Target, a YlxR domain-containing protein: MSGRTHARVCPERTCVGCRERAAKSDLLRIVVIEGECVPDDRGTLPGRGAYVHPALVCFDLAVRRRAFPRAFRAQGPLDTAAARRYVEQAAP

Starting antibody Fv: VH: QVQLVQSGAEVKKPGASVKVSCKAFGYTFTGYFIHWVRQAPGQGLEWVGWINPNSGNTNYAQKFQGRVTMTRDTSISTAYMELSRLRSDDTAVYYCARLPSIDSDDHIWGQGTMVTVSS VL: DIQMTQSPSSVSASVGDRVTIACRASESIDNRLNWYQQRPGKAPQLLIYAASNLASGVPSRFSGSGSGTDFTLTINSLQPEDFATYYCQQGYSLPATFGGGTKLEIK

Here is the predicted structure of the unmutated complex.
């Protein structure tokens, strides 16, 4: 049989922008600290995470769909500028 | 006001290593990636890689994988690029830069650091 | 890797001339194309980002156009300070890659 059937399982998450499932390692984790969406590219920050493809099409779609306030149960607006800047810079 | 200031010129022998520094002024150092780009004498520009100063995460061009290490010290707003096992064809000016994005012309280049590798 | 081909490699022109520089990508890069100016002994400076957006502080005689694989930088009414080398750069995928450059010389 295929070697893939007994390969190590990679955790999957749903991209909050495009709503497609992907390997966790292919997604950028976002957390909220003091009203700011903070990119967590090493996966080490505490708290609830939301996952998004590190592509502007997915990031901007997540913002348009208000996915981050929903994921974090935020009471007010979230600052997404730093996280968006990360996505822009990762592919110059 | 906003600027990147690099360490001075270096002369090295083949097989040695070099470490170039890039100090940021006038902006939040951890908010923007630092890219490294080099230019051999009389030649074009070549991307070496980037570092995310906030996390320390890096991405290197395949050509340099295994020979380049990019680091930073956030307490002094400084990025570093170390290139090992130097060869004569590593002779170049090495720039650190903030590069533009699709929605922003935010950019700045350091003044460059000449690294000369000769026997 | 995405190859970027610039033409011409050099051009000789006079103050007041109009110059056009071409950049061709080996595959589609949408509008993810930047143009830089580099004067001798200086770091590159951004002119155009995202194919057609003029960077802050850049004179309006510079313009960029194109999408996909074919891009153009145009300089209208050359000034003495425009004699430099020009590079295109794609920001679509890693590694970032640059054109070979176009040296613009005064006649």
């Amino acid at each position: 049989m295929s070697g893939r059937t007994h390969a190590r399982v990679c955790p999957e998450r749903t991209c909050v922008g495009c709503r497609e499932r992907a390997a966790k390692s292919d997604l950028l984790r976002i957390v909220v600290i003091e009203g700011e969406c903070v990119p967590d590219d090493r996966g080490t920050l505490p708290g609830r995470g939301a996952y998004v493809h590190p592509a502007l099409v997915c990031f901007d779609l997540a913002v348009r769909r208000r996915a981050f306030p929903r994921a974090f149960r935020a009471q007010g607006p979230l600052d997404t500028a730093a996280a968006r800047r990360y996505v822009e810079q990762a592919a110059p | 006001q906003v600027q990147l200031v690099q360490s001075g010129a270096e002369v090295k022998k083949p097989g040695a290593s070099v470490k170039v520094s890039c100090k940021a002024f006038g902006y939040t150092f951890t908010g923007y990636f630092i890219h490294w780009v080099r230019q051999a004498p009389g030649q074009g520009l070549e991307w070496v890689g980037w570092i995310n100063p906030n996390s320390g995460n890096t991405n290197y061009a395949q050509k340099f994988q295994g020979r380049v290490t990019m680091t930073r010290d956030t307490s002094i707003s400084t990025a570093y690029m170390e290139l090992s096992r130097l060869r004569s064809d590593d002779t170049a000016v090495y720039y650190c830069a903030r590069l533009p994005s699709i929605d922003s012309d935010d950019h700045i280049w350091g003044q460059g650091t000449m690294v000369t590798v000769s026997s | 890797d995405i190859q970027m081909t610039q033409s011409p490699s050099s051009v000789s022109a006079s103050v007041g001339d109009r110059v056009t520089i071409a950049c061709r990508a080996s595959e589609s890069i949408d509008n993810r194309l930047n143009w830089y100016q580099q004067r001798p002994g200086k770091a590159p400076q951004l002119l155009i980002y995202a194919a057609s957006n003029l960077a802050s502080g850049v004179p309006s005689r510079f313009s960029g156009s194109g999408s996909g694989t074919d891009f153009t930088l145009t300089i209208n009414s050359l000034q003495p300070e425009d004699f430099a080398t020009y590079y295109c750069q794609q920001g679509y995928s890693l590694p970032a890659t640059f054109g070979g450059g176009t040296k613009l010389e005064i006649k």

Residues are numbered sequentially along each chain shown, not by an antibody scheme. The site centres on the target's last helix, which carries Tyr86, Glu88, Gln89 and Ala90, and on its short tail, Ala91 and Pro92. It extends to a loop bearing Asp41 and Arg42, and to the stretch from Pro54 to Val57.

At the start, heavy-chain Phe33 and Trp50 lie against the target helix, heavy-chain His35 and Leu99 meet target Pro92, and heavy-chain Asn52 and Ser55 hydrogen-bond to target Asp41. Light-chain Arg32 and Gly91 bond to the backbone of the tail.

All structures and binding outcomes here are predicted by computer, not measured. Each design is built on and compared with the baseline, the best design so far.

What happens with alanine in place of heavy-chain Ile102, in CDR-H3?

Result: The mutation is expected to help, and this design becomes the baseline. Isoleucine and alanine both merely graze target Leu56. The visible change lies elsewhere: the backbone of target Pro92 trades its hydrogen bond with light-chain Gly91 for one with light-chain Asn34. Removing a bulky side chain that makes little contact may let the target's tail settle differently between the chains.

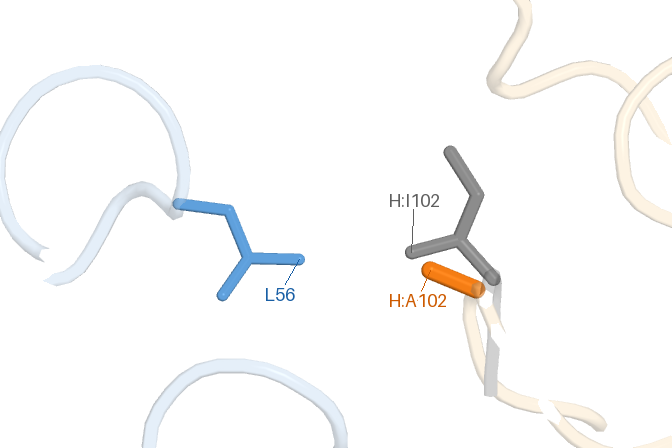
Alanine in place of heavy-chain Ile102 is shown near target Leu56, with the old side chain gray, the new one orange and the target blue. These views use one predicted model apiece and draw its polar contacts as dashes; the text counts only contacts that most of the models share.

How does the antibody fare with tyrosine in place of both light-chain Arg32, in CDR-L1, and light-chain Leu94, in CDR-L3?

Result: It is predicted to bind far worse, so the baseline stays. The arginine hydrogen-bonds to the backbone of target Ala91, while the leucine only brushes target Ala90. The variant cannot be placed reliably on the target, leaving no new contacts to read. A rigid ring may be a poor substitute for flexible, charged arginine, but either mutation could be responsible.

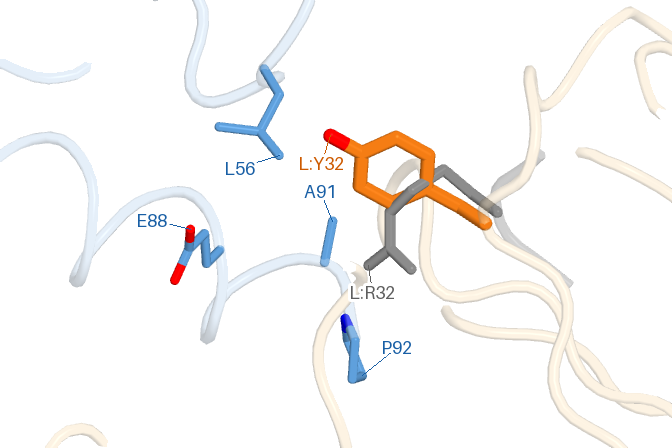
Tyrosine in place of light-chain Arg32 is overlaid on the baseline pose, with target Leu56, Glu88, Ala91 and Pro92.

What about glutamate in place of heavy-chain Asp103, in CDR-H3, with valine in place of light-chain Arg32?

Result: This pair is expected to hurt greatly and is dropped. In the baseline, the aspartate forms a salt bridge with target Arg84 but also sits near the like charge of target Glu88. A longer acid could upset that balance, and valine's side chain cannot donate arginine's hydrogen bond. No dependable model of the complex emerges to test either idea.

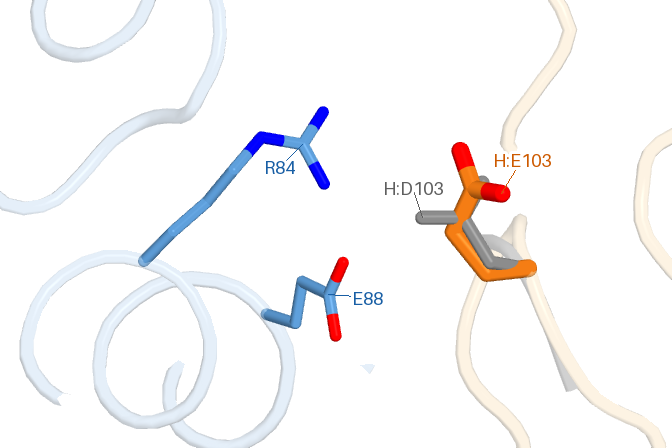
Glutamate in place of heavy-chain Asp103 is overlaid on the baseline pose, beside target Arg84 and Glu88.

What follows from leucine in place of heavy-chain Ser101, in CDR-H3, and tyrosine in place of light-chain Gly91, in CDR-L3?

Result: Predicted binding is much worse, and the baseline holds. The serine rests against target Glu88, and the glycine lightly touches target Ala91 and Pro92. A larger, greasy leucine may suit an acidic neighbour poorly. However, the variant's position on the target is uncertain, and this design does not separate the two mutations.

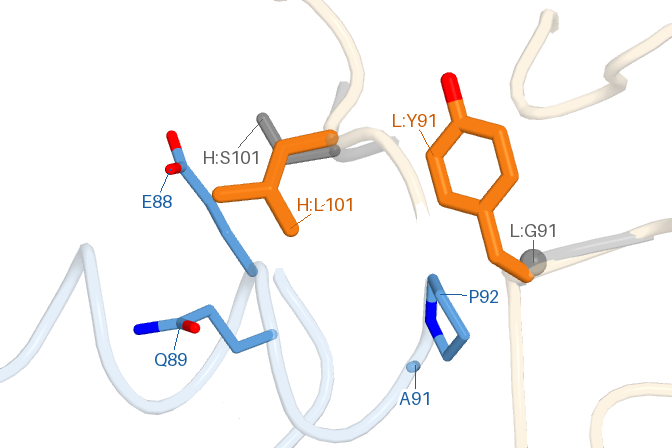
Leucine in place of heavy-chain Ser101 and tyrosine in place of light-chain Gly91 are overlaid on the baseline pose, with target Glu88, Gln89, Ala91 and Pro92.

What is the effect of aspartate in place of heavy-chain Asn57, in CDR-H2, with threonine in place of heavy-chain Ser101?

Result: Together they are expected to hurt badly, and neither is kept. The asparagine lies against target Asp41 and Arg42 and hydrogen-bonds to the backbone of the former. Aspartate would put one negative charge beside another, while threonine adds a branch where serine meets target Glu88. Both explanations are inferences, since the variant has no convincing bound arrangement.

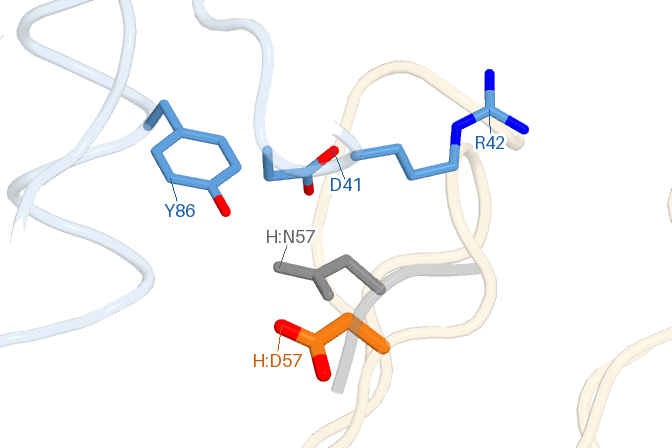
Aspartate in place of heavy-chain Asn57 is shown with target Asp41, Arg42 and Tyr86.

What does alanine in place of heavy-chain His35, in CDR-H1, do?

Result: The design is predicted to bind far worse and is set aside. The histidine both hydrogen-bonds to the backbone of target Gln89 and presses against target Pro92. With alanine, the complex can no longer be modelled with confidence. This lone mutation accounts for the loss, probably because a methyl group supplies neither the ring's polar atoms nor its surface.

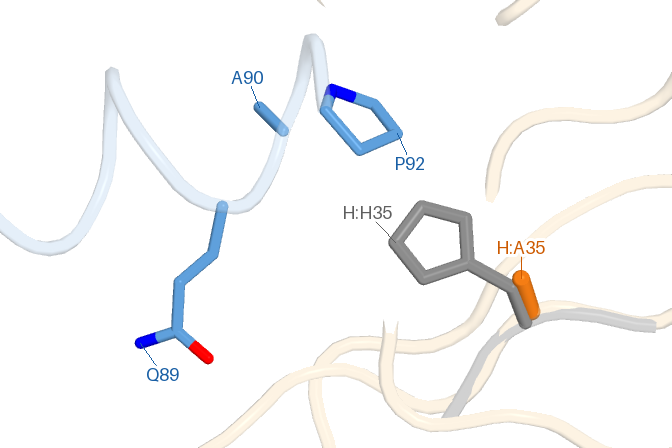
Alanine in place of heavy-chain His35 is overlaid on the baseline pose, with target Gln89, Ala90 and Pro92.

How does a design with glutamine in place of heavy-chain Asn52, in CDR-H2, and serine in place of light-chain Arg32 compare?

Result: It is predicted to bind much worse, leaving the baseline unchanged. The asparagine's hydrogen bond to target Asp41 disappears, and the longer glutamine only skims that residue and target Tyr86. The new serine lacks arginine's bond to target Ala91 and scarcely reaches target Leu56.

Heavy-chain Ser55 also loses its hydrogen bonds to target Asp41 and Arg42, though it now leans on the aspartate, and heavy-chain Gly31 loses its bond to target Gln89. Meanwhile, light-chain Tyr92 gains a backbone bond with target Leu56, and light-chain Leu94 meets target Ala91. These gains apparently cannot repay the disrupted heavy-chain network.

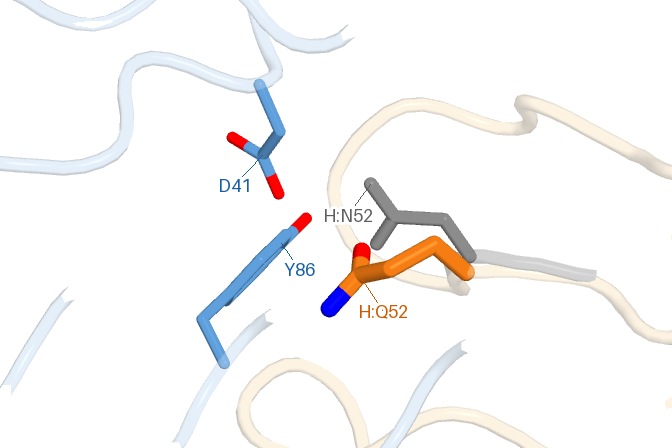
Glutamine in place of heavy-chain Asn52 is shown with target Asp41 and Tyr86, the earlier antibody overlaid on the new pose.

What happens with glutamate in place of heavy-chain Gly31, in CDR-H1, and serine in place of light-chain Leu94?

Result: The pair is expected to help, and both mutations enter the baseline. Heavy-chain position 31 keeps its hydrogen bond to target Gln89, made through its backbone. The serine grazes target Ala90, as leucine does, and also target Ala91. Polar side chains may suit these lightly engaged positions, but the contacts do not explain the gain.

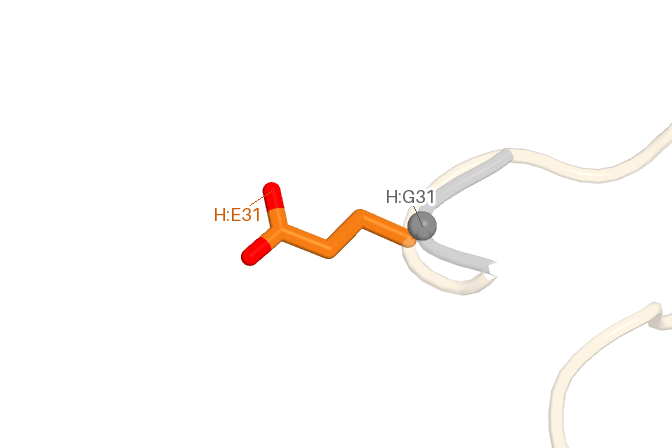
Glutamate in place of heavy-chain Gly31 is shown, with no target residue close enough to draw.

What about serine in place of heavy-chain Asn57, with valine in place of heavy-chain Pro100, in CDR-H3?

Result: This design is predicted to bind better and takes over as the baseline. Serine keeps asparagine's contact with target Asp41 using a smaller, still uncharged side chain. Proline brushes only target Pro92, whereas valine also brushes target Glu88 and Gln89. Removing proline's ring may free the loop to adjust, though neither mutation can be credited alone. Light-chain Arg32 loses its hydrogen bond to target Ala91, suggesting that this bond is dispensable.

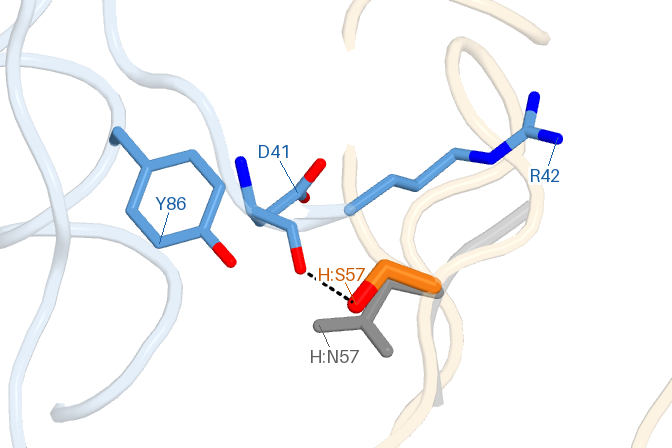
Serine in place of heavy-chain Asn57 is shown with target Asp41, Arg42 and Tyr86.

What comes of glutamine in place of heavy-chain Ser55, in CDR-H2, and glutamate in place of heavy-chain Ala102?

Result: These mutations are expected to hurt severely and are not carried forward. Glutamine keeps the backbone bond to target Arg42 but loses serine's hydrogen bond to target Asp41, which bonds to heavy-chain Ser57 instead. In the baseline, the alanine shares a backbone hydrogen bond with target Pro92. Glutamate loses it and brings a negative charge near target Glu88, although heavy-chain Asp103 is no longer close to that acid. Lost bonds and repulsion could both contribute.

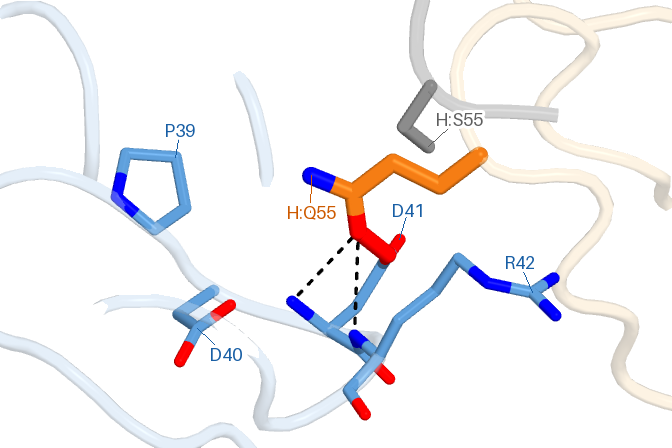
Glutamine in place of heavy-chain Ser55 is shown with target Pro39, Asp40, Asp41 and Arg42.

How does threonine in place of heavy-chain Tyr32, in CDR-H1, fare?

Result: The antibody is predicted to bind worse, so tyrosine stays. Threonine actually makes fuller contact with target Gln89, which tyrosine hardly touches, so the contacts do not account for the loss. The aromatic ring might help support the antibody's own loops.

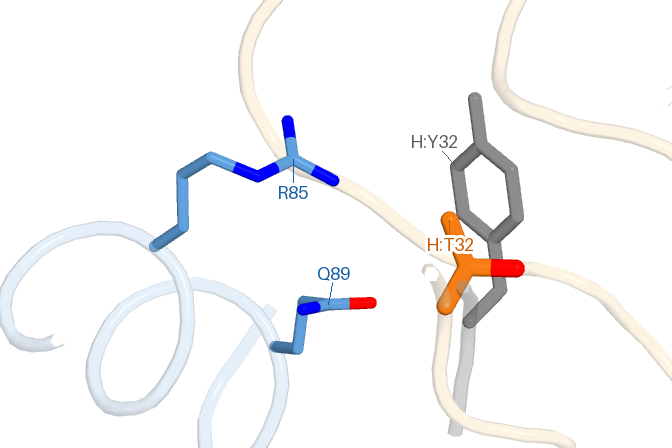
Threonine in place of heavy-chain Tyr32 is shown with target Arg85 and Gln89.

What is the effect of alanine in place of heavy-chain Trp50, in CDR-H2, with methionine in place of light-chain Gly91?

Result: Far worse binding is predicted, and the baseline stands. The tryptophan covers target Ala90, while the glycine just reaches the target's tail. Losing a broad aromatic surface is a plausible cause, but the variant yields no trustworthy complex, and methionine's share is unknown.

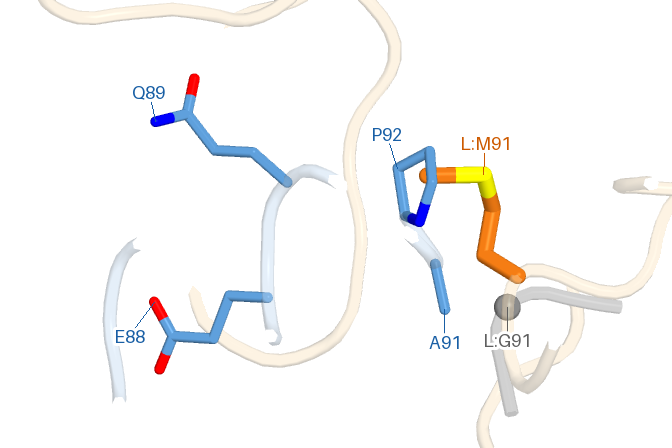
Methionine in place of light-chain Gly91 is overlaid on the baseline pose, with target Glu88, Gln89, Ala91 and Pro92.

What happens with histidine in place of light-chain Tyr92 and arginine in place of light-chain Ser94, both in CDR-L3?

Result: The pair is expected to make little difference and is not adopted. Histidine lies against target Val57, much as tyrosine does. Arginine exchanges the serine's hydrogen bond to the backbone of target Ala90, present in this baseline, for contact with target Pro54. Heavy-chain Val100 and Ser101 also settle against target Gln89 and Pro92, respectively. Gains and losses seem to cancel.

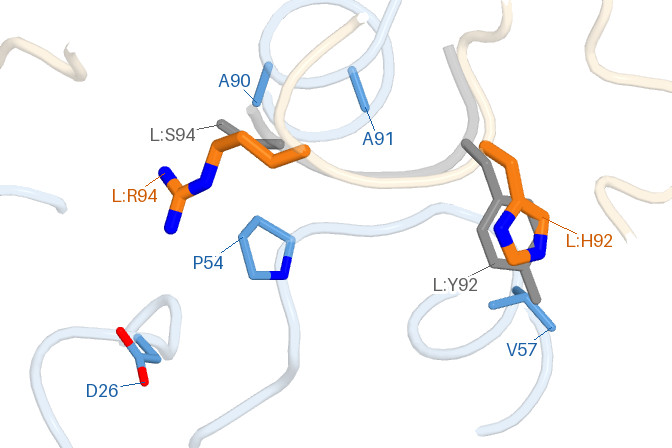
Arginine in place of light-chain Ser94 and histidine in place of light-chain Tyr92 are shown with target Asp26, Pro54, Val57, Ala90 and Ala91.

What follows from tyrosine in place of light-chain Gly91 and alanine in place of light-chain Ser93, both in CDR-L3?

Result: Predicted binding is about the same, so the baseline remains. Tyrosine makes real contact with target Pro92, which glycine only skims, while alanine gives up most of serine's contact with target Ala55. Heavy-chain Ser101 gains hydrogen bonding to the backbone of target Glu88 and contact with target Pro92, and heavy-chain Asp103 no longer sits close to that glutamate.

A large side chain can therefore fit at light-chain position 91. This points toward heavy-chain Leu101 as the problem in the earlier design carrying this tyrosine, although the surrounding sequence differs.

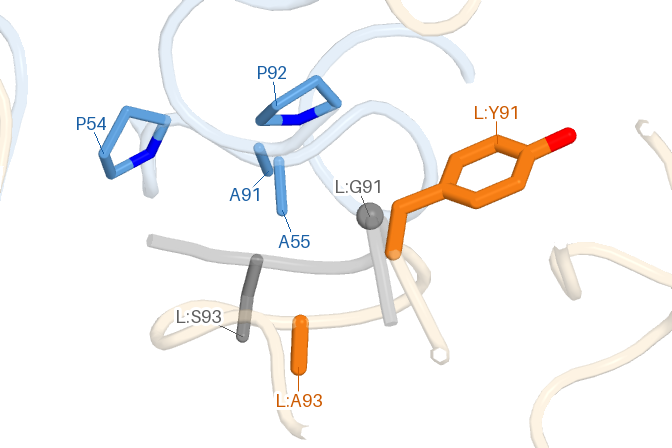
Tyrosine in place of light-chain Gly91 and alanine in place of light-chain Ser93 are shown with target Pro54, Ala55, Ala91 and Pro92.

What does isoleucine in place of heavy-chain Val100 do?

Result: It is expected neither to help nor to hurt appreciably, and valine stays. Valine's glancing contacts give way to firmer packing against target Gln89, and heavy-chain Ser101 gains a backbone bond with target Glu88. There appears to be room for the extra carbon, but added contact does not always improve a prediction.

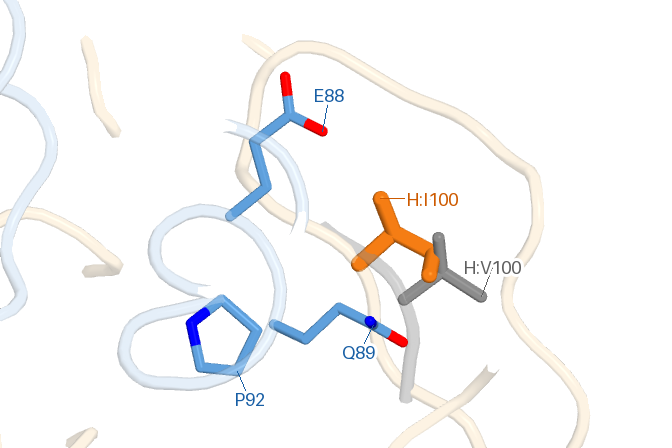
Isoleucine in place of heavy-chain Val100 is shown with target Glu88, Gln89 and Pro92.

The best design overall carries heavy-chain Glu31, Ser57, Val100 and Ala102, together with light-chain Ser94. It is predicted to bind far better than the start, and its interface is modelled with confidence.

Its sequence: VH: QVQLVQSGAEVKKPGASVKVSCKAFGYTFTEYFIHWVRQAPGQGLEWVGWINPNSGSTNYAQKFQGRVTMTRDTSISTAYMELSRLRSDDTAVYYCARLVSADSDDHIWGQGTMVTVSS VL: DIQMTQSPSSVSASVGDRVTIACRASESIDNRLNWYQQRPGKAPQLLIYAASNLASGVPSRFSGSGSGTDFTLTINSLQPEDFATYYCQQGYSSPATFGGGTKLEIK

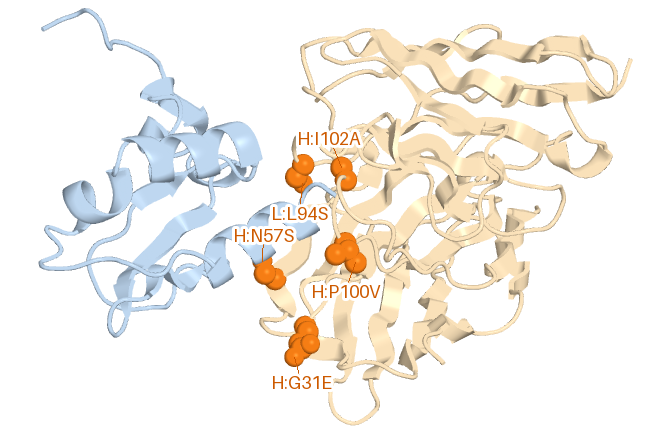
The whole final complex is shown with the target pale blue, the antibody pale orange and the side chains that differ from the start as orange spheres.

Against this target, the predictions favor ring-shaped and hydrophobic side chains around the last helix and tail, backed by hydrogen bonds to the target's backbone. Heavy-chain Phe33 covers target Tyr86, Gln89 and Ala90, heavy-chain Trp50 meets target Ala90, and heavy-chain His35 and Leu99 hold target Pro92. Of these, only the histidine is tested alone. The backbone of target Pro92 also bonds to light-chain Asn34 and to the backbone of heavy-chain Ala102.

Near the target's acids, they favor compact, uncharged residues: heavy-chain Asn52, Ser55 and Ser57 at target Asp41, and heavy-chain Ser101 and Ala102 near target Glu88. Light-chain Arg32, which ends up against target Leu56, seems worth keeping, as does heavy-chain Tyr32. CDR-L3 accepts several alternatives, and heavy-chain position 100 takes valine or isoleucine.

The predictions argue against removing the rings at heavy-chain positions 32 and 35. More tentatively, because the evidence comes from paired mutations, they disfavor trimming heavy-chain Trp50, enlarging heavy-chain residues 52, 55 or 101, and adding negative charge beside target Asp41 or Glu88.